A phenylalanine close to the amino terminus of iron-containing alcohol dehydrogenase marks one edge of the site considered here, a mostly helical surface with both nonpolar and charged side chains. The binder is a 93-residue minibinder.

Target sequence: MPHKFIASGFGDVVAKYTAVRDWRLAHLLSGEYYGEYTANQSKTCVEMVMRKSEEIGQGTKEGVRTLTEALVNCGLLIGIAGTSRPCSGSEHLFSHALDLVANFPALHGAEVGVGTIMMAYLHDGDWQRIRECLINAGAPVTAKQLGVSEQNLLKSLTMTASIRQERYTILGERGLTEKAAYNLAKNTGVI

Starting binder: NDPDAFDRGRSAFYAVYELYQTDPSAKKDKEARKLLKLLLGILTGEGFDFDYDIDADGFDKVYEKLGKFTNEEWEEYKKNPKALKKLVEEILN

Structure prediction before any mutation:
């Protein structure tokens, strides 16, 4: 049975899938520094932990070690890049918005994991594989599993772009309308 | 700087703690002890400069003390990693 902190840690690593994509988008649209080495290392971390999602969810020694090394590697990549961009994007902004709206309803990585599903959908990424890996690791994939009402989930989505306005992401400057937030959450099965 | 590093470290710390609770031989595993050292570096803000080696006794003491932290205690140390460093150094000394 996975400990909730294992599942949270897994969600935090998987977040790099969308973080790197947000970072590249900011680079392409505004010329922001984009560290290709650190971005590729971040992508590698994500792929490695996703391939081991079942072992991580089972709490095996190998799974725990892989997850822990990936979590440590995030700090190294941020140090090299001089920014948290390789590890933190729109999925993290969602977690911060959710904390404001719902008063810290769940562990950091659990919130970020749910955020990653939805932001990967916006990025036209493999959001279904991300959801499957989160399930394998014992992480929540719905608002209900986070202990968050549909109303608070949707409000958090509409606030996400305003959390850190200097950080351009897939949500752009204006973020999601209420209708777009509803469709996103519904289409990804988060609600 | 990385505002989420502490929370990542906390998650990893409890992953190892869960394994230790189900397999007490983990403290005899040199790789598990090295992993705990890396995690303490993250949590104290020292990174690789955290230079205390973790023997089996140290492993037990760290998990006995820090594993029982309340969420409030974790949040207080998140705001003050130097205080956590001092506590860990006292435990390992």
């Amino acid at each position: 049975m996975p400990h909730k902190f294992i599942a949270s840690g897994f969600g935090d690593v998987v977040a790099k899938y969308t973080a790197v994509r947000d970072w590249r988008l900011a680079h392409l649209l505004s010329g922001e520094y984009y560290g290709e080495y650190t971005a590729n290392q971040s992508k590698t971390c994500v792929e490695m932990v996703m391939r081991k999602s079942e072992e991580i969810g089972q709490g095996t020694k190998e799974g725990v070690r892989t997850l822990t090394e990936a979590l440590v590697n995030c700090g190294l990549l941020i140090g090299i890049a001089g920014t948290s961009r390789p590890c933190s994007g729109s999925e993290h902004l969602f977690s911060h918005a959710l904390d404001l709206v719902a008063n810290f309803p769940a562990l950091h990585g659990a919130e970020v994991g749910v955020g990653t599903i939805m932001m990967a959908y916006l990025h036209d990424g493999d959001w279904q594989r991300i959801r499957e890996c989160l399930i394998n690791a014992g992480a929540p994939v719905t608002a209900k599993q986070l202990g968050v009402s549909e109303q608070n989930l949707l409000k958090s989505l509409t606030m996400t772009a305003s959390i850190r306005q200097e950080r351009y992401t897939i949500l752009g400057e204006r973020g999601l309308t209420e209708k777009a937030a509803y469709n996103l959450a519904k289409n990804t099965g988060v609600i | 700087n990385d505002p989420d590093a502490f929370d990542r470290g906390r998650s990893a710390f409890y992953a190892v703690y869960e394994l230790y609770q189900t397999d007490p031989s983990a403290k005899k595993d040199k790789e598990a002890r090295k992993l705990l050292k890396l995690l303490l570096g993250i949590l104290t803000g020292e990174g690789f400069d955290f230079d205390y080696d973790i023997d089996a006794d140290g492993f037990d003491k760290v998990y006995e003390k820090l594993g029982k932290f309340t969420n409030e205690e974790w949040e207080e140390y998140k705001k003050n990693p130097k205080a956590l460093k001092k506590l860990v150094e006292e435990i390992l000394n």

All structures and effects on binding come from computed models of the complex, not from measurements. Each step makes one mutation in the incumbent, the best design so far, and is compared with it.

## Step 1: L35->Y

Binder L35, in helix 3, rests on target T68. Does L35->Y render the binder less effective?

Prediction: No; about equally effective. The tyrosine keeps T68 and hydrogen-bonds to target E69, while binder L38 reaches target V72. The extra contacts bring no clear advantage, and the starting design remains the incumbent.

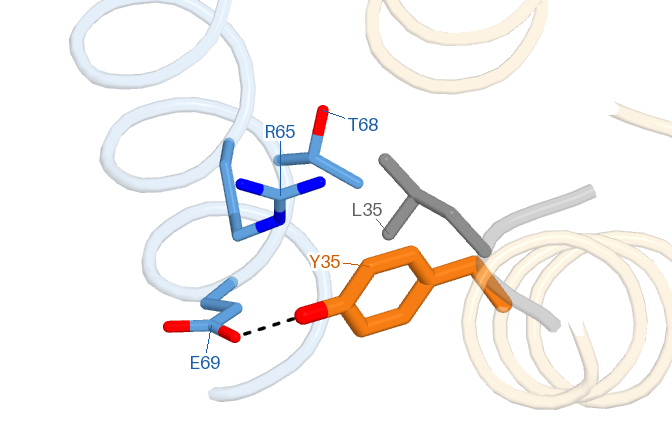
L35->Y beside target R65, T68 and E69, with the old side chain gray, the new one orange and target residues blue. The close-ups each come from a single predicted structure, whose polar contacts are dashed; a bond that most other predictions lack is treated as absent in the text.

## Step 2: R8->E

In helix 1, binder R8 forms a salt bridge with target D12 and touches L71 and C74. Would R8->E disrupt binding?

Prediction: No, it enhances modelled binding. The glutamate pairs with target K16 and lies against C74 and G75, and binder D4 trades target H92 and H108 for a hydrogen bond to S84. These gains apparently outweigh having a like charge near target D12. The mutation is kept.

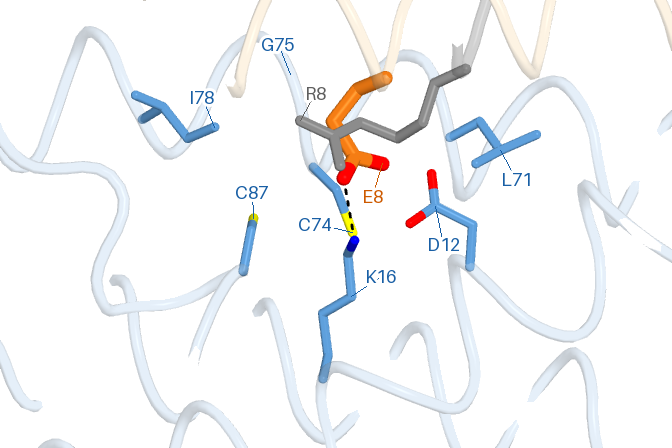
R8->E among target D12, K16, C74 and G75.

## Step 3: A5->N

Binder A5, early in helix 1, sits against target I78. Gain, loss or no change from A5->N?

Prediction: Loss. The asparagine still touches I78, but binder D4 loses target S84 and binder E8 leaves target G75. A short polar amide may fit this spot poorly and unsettle its neighbours. Alanine stays.

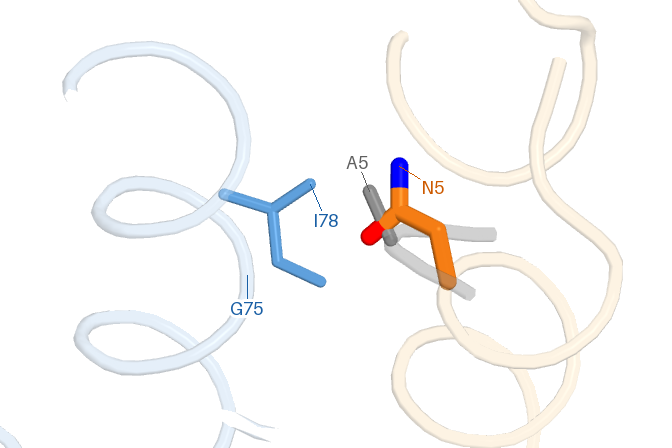
A5->N next to target G75 and I78.

## Step 4: D2->I

Binder D2, in the loop before helix 1, also touches target I78. Is this binder improved by D2->I?

Prediction: It appears not; computed binding worsens. Isoleucine keeps that contact, but farther along, binder A15 leaves target I6 and binder E18 loses hydrogen bonds to the backbone of target K4 and F5. The aspartate may help position the helix, and it is retained.

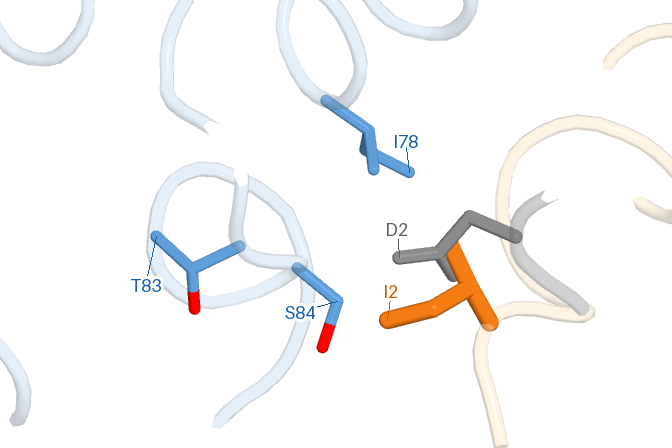
D2->I near target I78, T83 and S84.

## Step 5: A12->M

Binder A12, midway along helix 1, lies on target L71. Is A12->M an upgrade?

Prediction: No, a downgrade. Methionine spreads over target L71, V72 and G75, while binder E8 loses G75 and binder D4 swaps its hydrogen bond from target S84 to H96. The larger side chain probably nudges the helix out of place, so it is dropped.

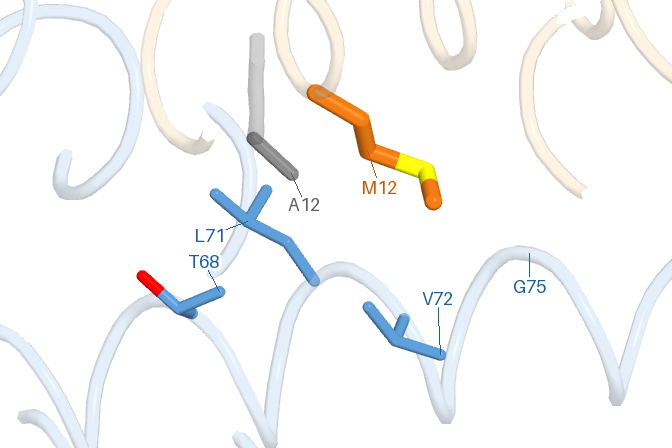
A12->M facing target L71, V72 and G75.

## Step 6: L39->F

Binder L39, in helix 3, contacts target V72. Does L39->F make the binder less effective?

Prediction: No; it does about as well. The ring covers target T68 as well as V72, and binder E31 forms a salt bridge with target R65, but binder L35 loses T68. The changes may simply cancel. The incumbent stands.

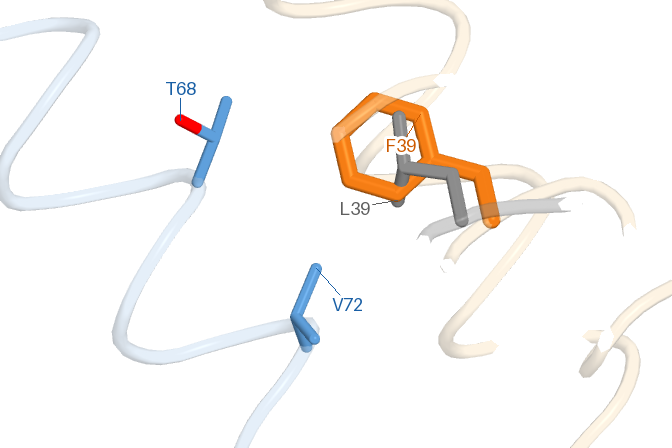
L39->F over target T68 and V72.

## Step 7: A5->Q

The methyl group of binder A5 meets target I78. Would A5->Q disrupt binding?

Prediction: No, binding looks undisturbed in the model. Glutamine touches target I78 and G75 and hydrogen-bonds to the G75 backbone. Its extra reach may let it satisfy an amide that asparagine could not, but it only matches alanine and is not adopted.

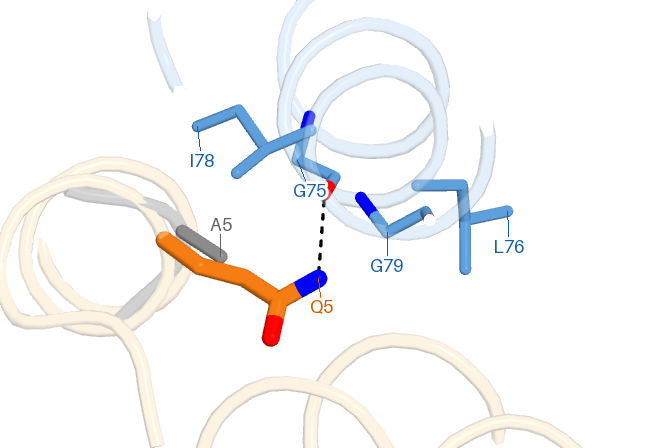
A5->Q alongside target G75, L76, I78 and G79.

## Step 8: Y14->E

Binder Y14, in helix 1, leans on target F5. Gain, loss or no change from Y14->E?

Prediction: Gain. Glutamate still touches F5. Elsewhere, binder E31 meets target R65, and binder S11 loses its hydrogen bond to target D12. These contacts do not explain the improvement, though they suggest that F5 needs no aromatic partner at this position. E14 joins the incumbent.

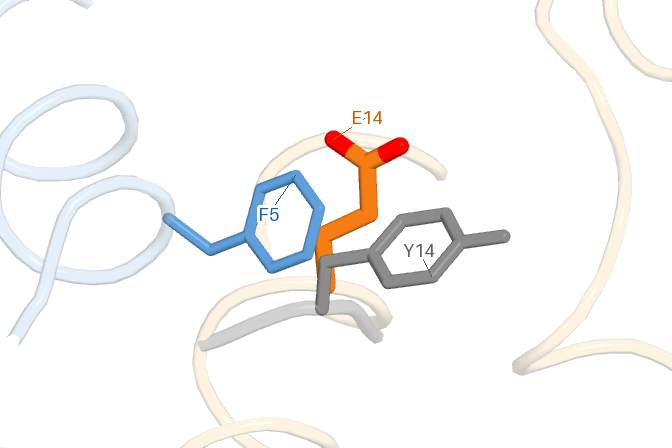
Y14->E beside target F5.

## Step 9: L39->I

Binder L39 still rests on target V72. Is this binder improved by L39->I?

Prediction: It appears so, and by a wide margin. Isoleucine touches the same valine, and the new contacts arise in binder helix 1: E8 with target C74, Y17 with target F5, and a restored hydrogen bond from S11 to target D12. Branching nearer the backbone may seat both helices better. The mutation is carried forward.

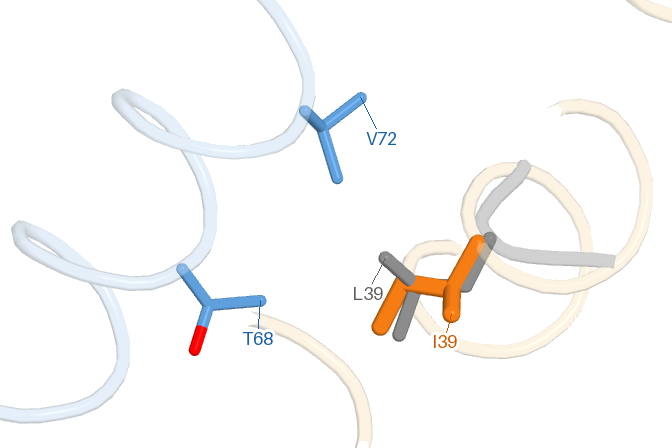
L39->I with target T68 and V72.

## Step 10: E18->N

Binder E18, in helix 1, touches target H3, F5 and I6 and hydrogen-bonds to the backbone of K4, F5 and I6. Is E18->N an upgrade?

Prediction: No, a severe downgrade. Asparagine retains only a contact with I6, and binder A15, Y17 and L19 lose contacts too. A carboxylate suits the free backbone NH groups at the start of a target helix; the shorter, neutral amide seems to give up those bonds with nothing in return. E18 stays.

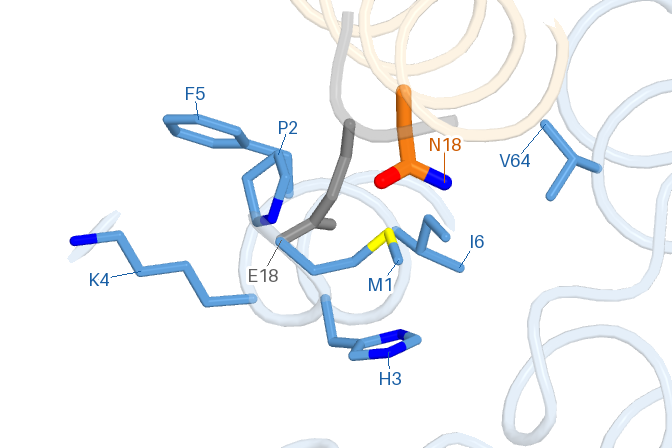
E18->N near target H3, K4, F5, I6 and V64.

## Step 11: A32->L

Binder A32, in helix 3, makes no lasting contact with the target. Does A32->L render the binder less effective?

Prediction: No, more effective. Leucine reaches target K61 and R65, while binder E31 lets go of R65. Both target residues have long hydrocarbon stems beneath their charges, which likely offer leucine a nonpolar surface. L32 enters the incumbent.

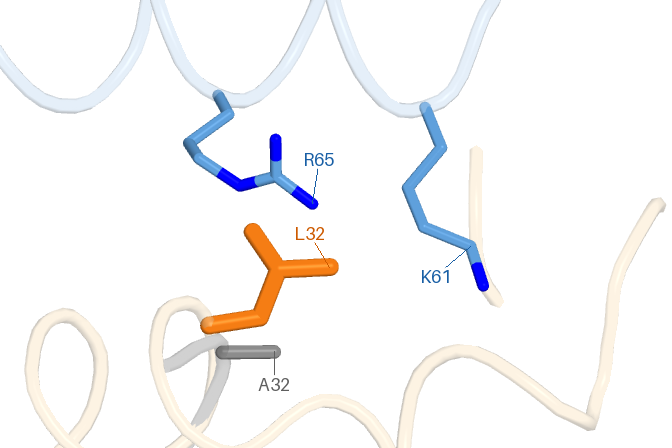
A32->L against target K61 and R65.

## Step 12: E18->P

Binder E18 lies along target H3 through I6, with its backbone hydrogen bonds intact. Would E18->P disrupt binding?

Prediction: No, expected binding is about the same. Proline touches target H3 and I6 without those bonds. Binder A15 shifts from target I6 to L67, and binder L32 loses target K61 and R65. Missing hydrogen bonds alone therefore cannot account for the asparagine result; a compact nonpolar ring may compensate where a polar amide cannot. The incumbent keeps E18.

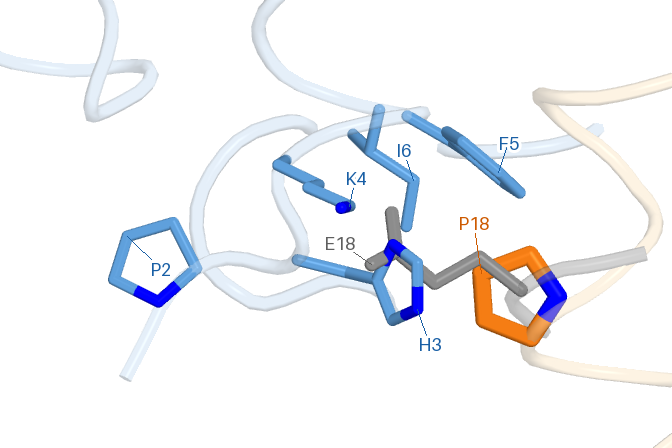
E18->P beside the target stretch from P2 to I6.

## Step 13: S11->M

Binder S11, in helix 1, hydrogen-bonds to target D12 and touches L71. Gain, loss or no change from S11->M?

Prediction: No real change. Methionine contacts target S8, D12, L71 and H108, and binder A5 gains target G75. Broader packing seems to offset the lost hydrogen bond without surpassing it. Serine remains.

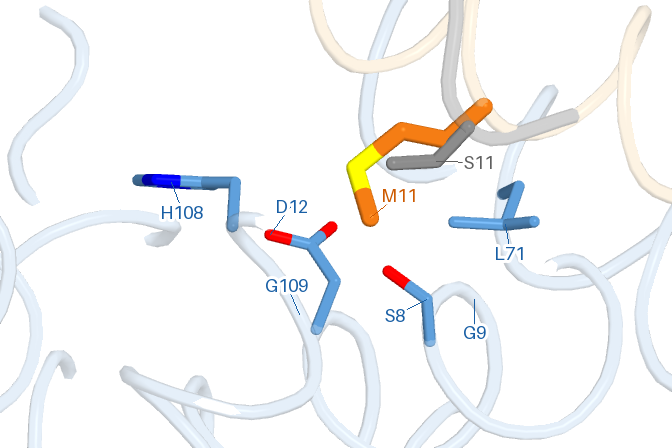
S11->M among target S8, D12, L71 and H108.

## Step 14: A15->R

Binder A15, in helix 1, is tucked against target I6. Is this binder improved by A15->R?

Prediction: It appears not; computed binding worsens sharply. The binder can no longer be placed reliably on the target, so no new contacts can be assigned. A long, charged side chain probably cannot fit this close, nonpolar spot. The mutation is discarded.

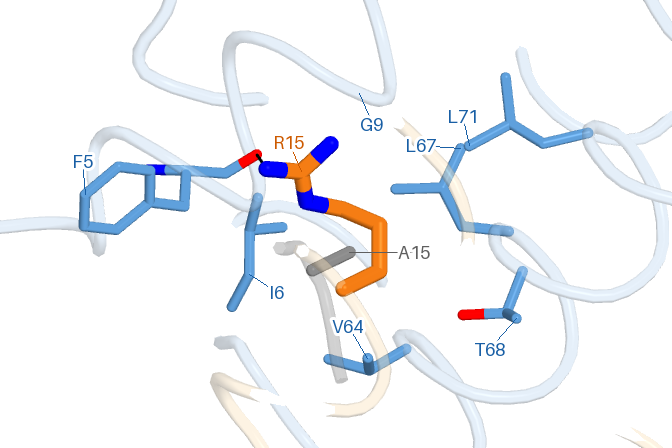
A15->R with target I6, V64, L67 and L71.

## Step 15: A12->M

Binder A12 still meets target L71, in an incumbent that has acquired Y14->E + L39->I + A32->L since step 5. Is A12->M an upgrade in this setting?

Prediction: No, a large downgrade. Methionine touches target L71 and G75. Binder D4 again loses target S84, and binder D2 leaves target I78, although both find new polar partners. The repeated shift suggests that bulk here displaces the start of helix 1. Alanine is retained.

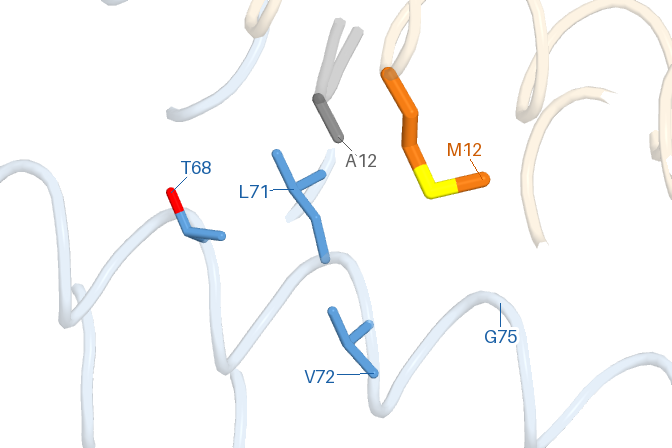
A12->M near target T68, L71, V72 and G75.

## Step 16: D2->L

Binder D2 lies against target I78 from its loop. Does D2->L render the binder less effective?

Prediction: Yes, less effective. Leucine finds no stable partner, binder D4 loses a salt bridge to target R164, and binder A5 and I42 lose target I78 and G75, respectively. As with isoleucine, the cost may lie in removing an aspartate that steadies the beginning of helix 1. D2 stays.

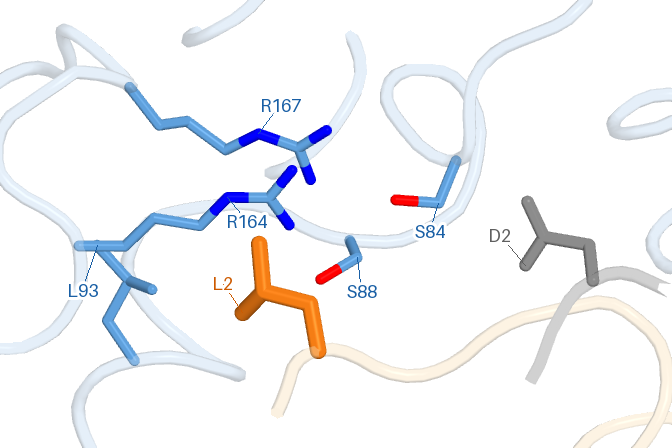
D2->L near target S84, S88, R164 and R167, with the old binder overlaid on the new pose.

## What this target wants

The best design carries R8->E + Y14->E + L39->I + A32->L and is predicted to bind far better than the start.

Its sequence: NDPDAFDEGRSAFEAVYELYQTDPSAKKDKELRKLLKLILGILTGEGFDFDYDIDADGFDKVYEKLGKFTNEEWEEYKKNPKALKKLVEEILN

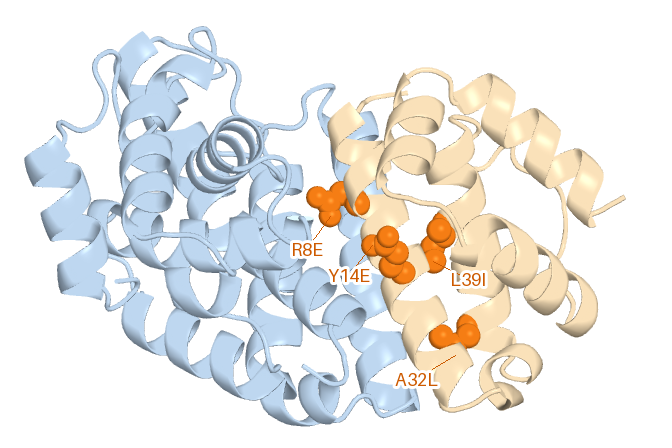
The whole final complex, with the target pale blue, the binder pale orange and side chains that differ from the start as orange spheres.

The predictions favor an interface carried by two binder helices. Helix 1 does best with glutamate at position 8, facing target K16, and with glutamate over tyrosine at 14. Positions 12 and 15 favor small side chains, with alanines close against target L71 and I6. Binder E18 meets the backbone of target K4 to I6, though proline serves about as well. At the other end, binder D4 engages target S84 and R164, and aspartate is preferred at position 2.

In helix 3, the models favor aliphatic side chains: leucine at 32 against target K61 and R65, and especially isoleucine at 39 on target V72. Binder L35, L38 and I42, with F48 in a loop, complete the cover from target T68 to L76.

The choices to avoid, by these predictions, are methionine at binder position 12, arginine at 15, asparagine at 5 or 18, and isoleucine or leucine at 2. Binder Q5, M11, Y35 and F39 are tolerated, but each touches more of the target without a predicted benefit, so a mutation is best judged by what happens across the whole interface.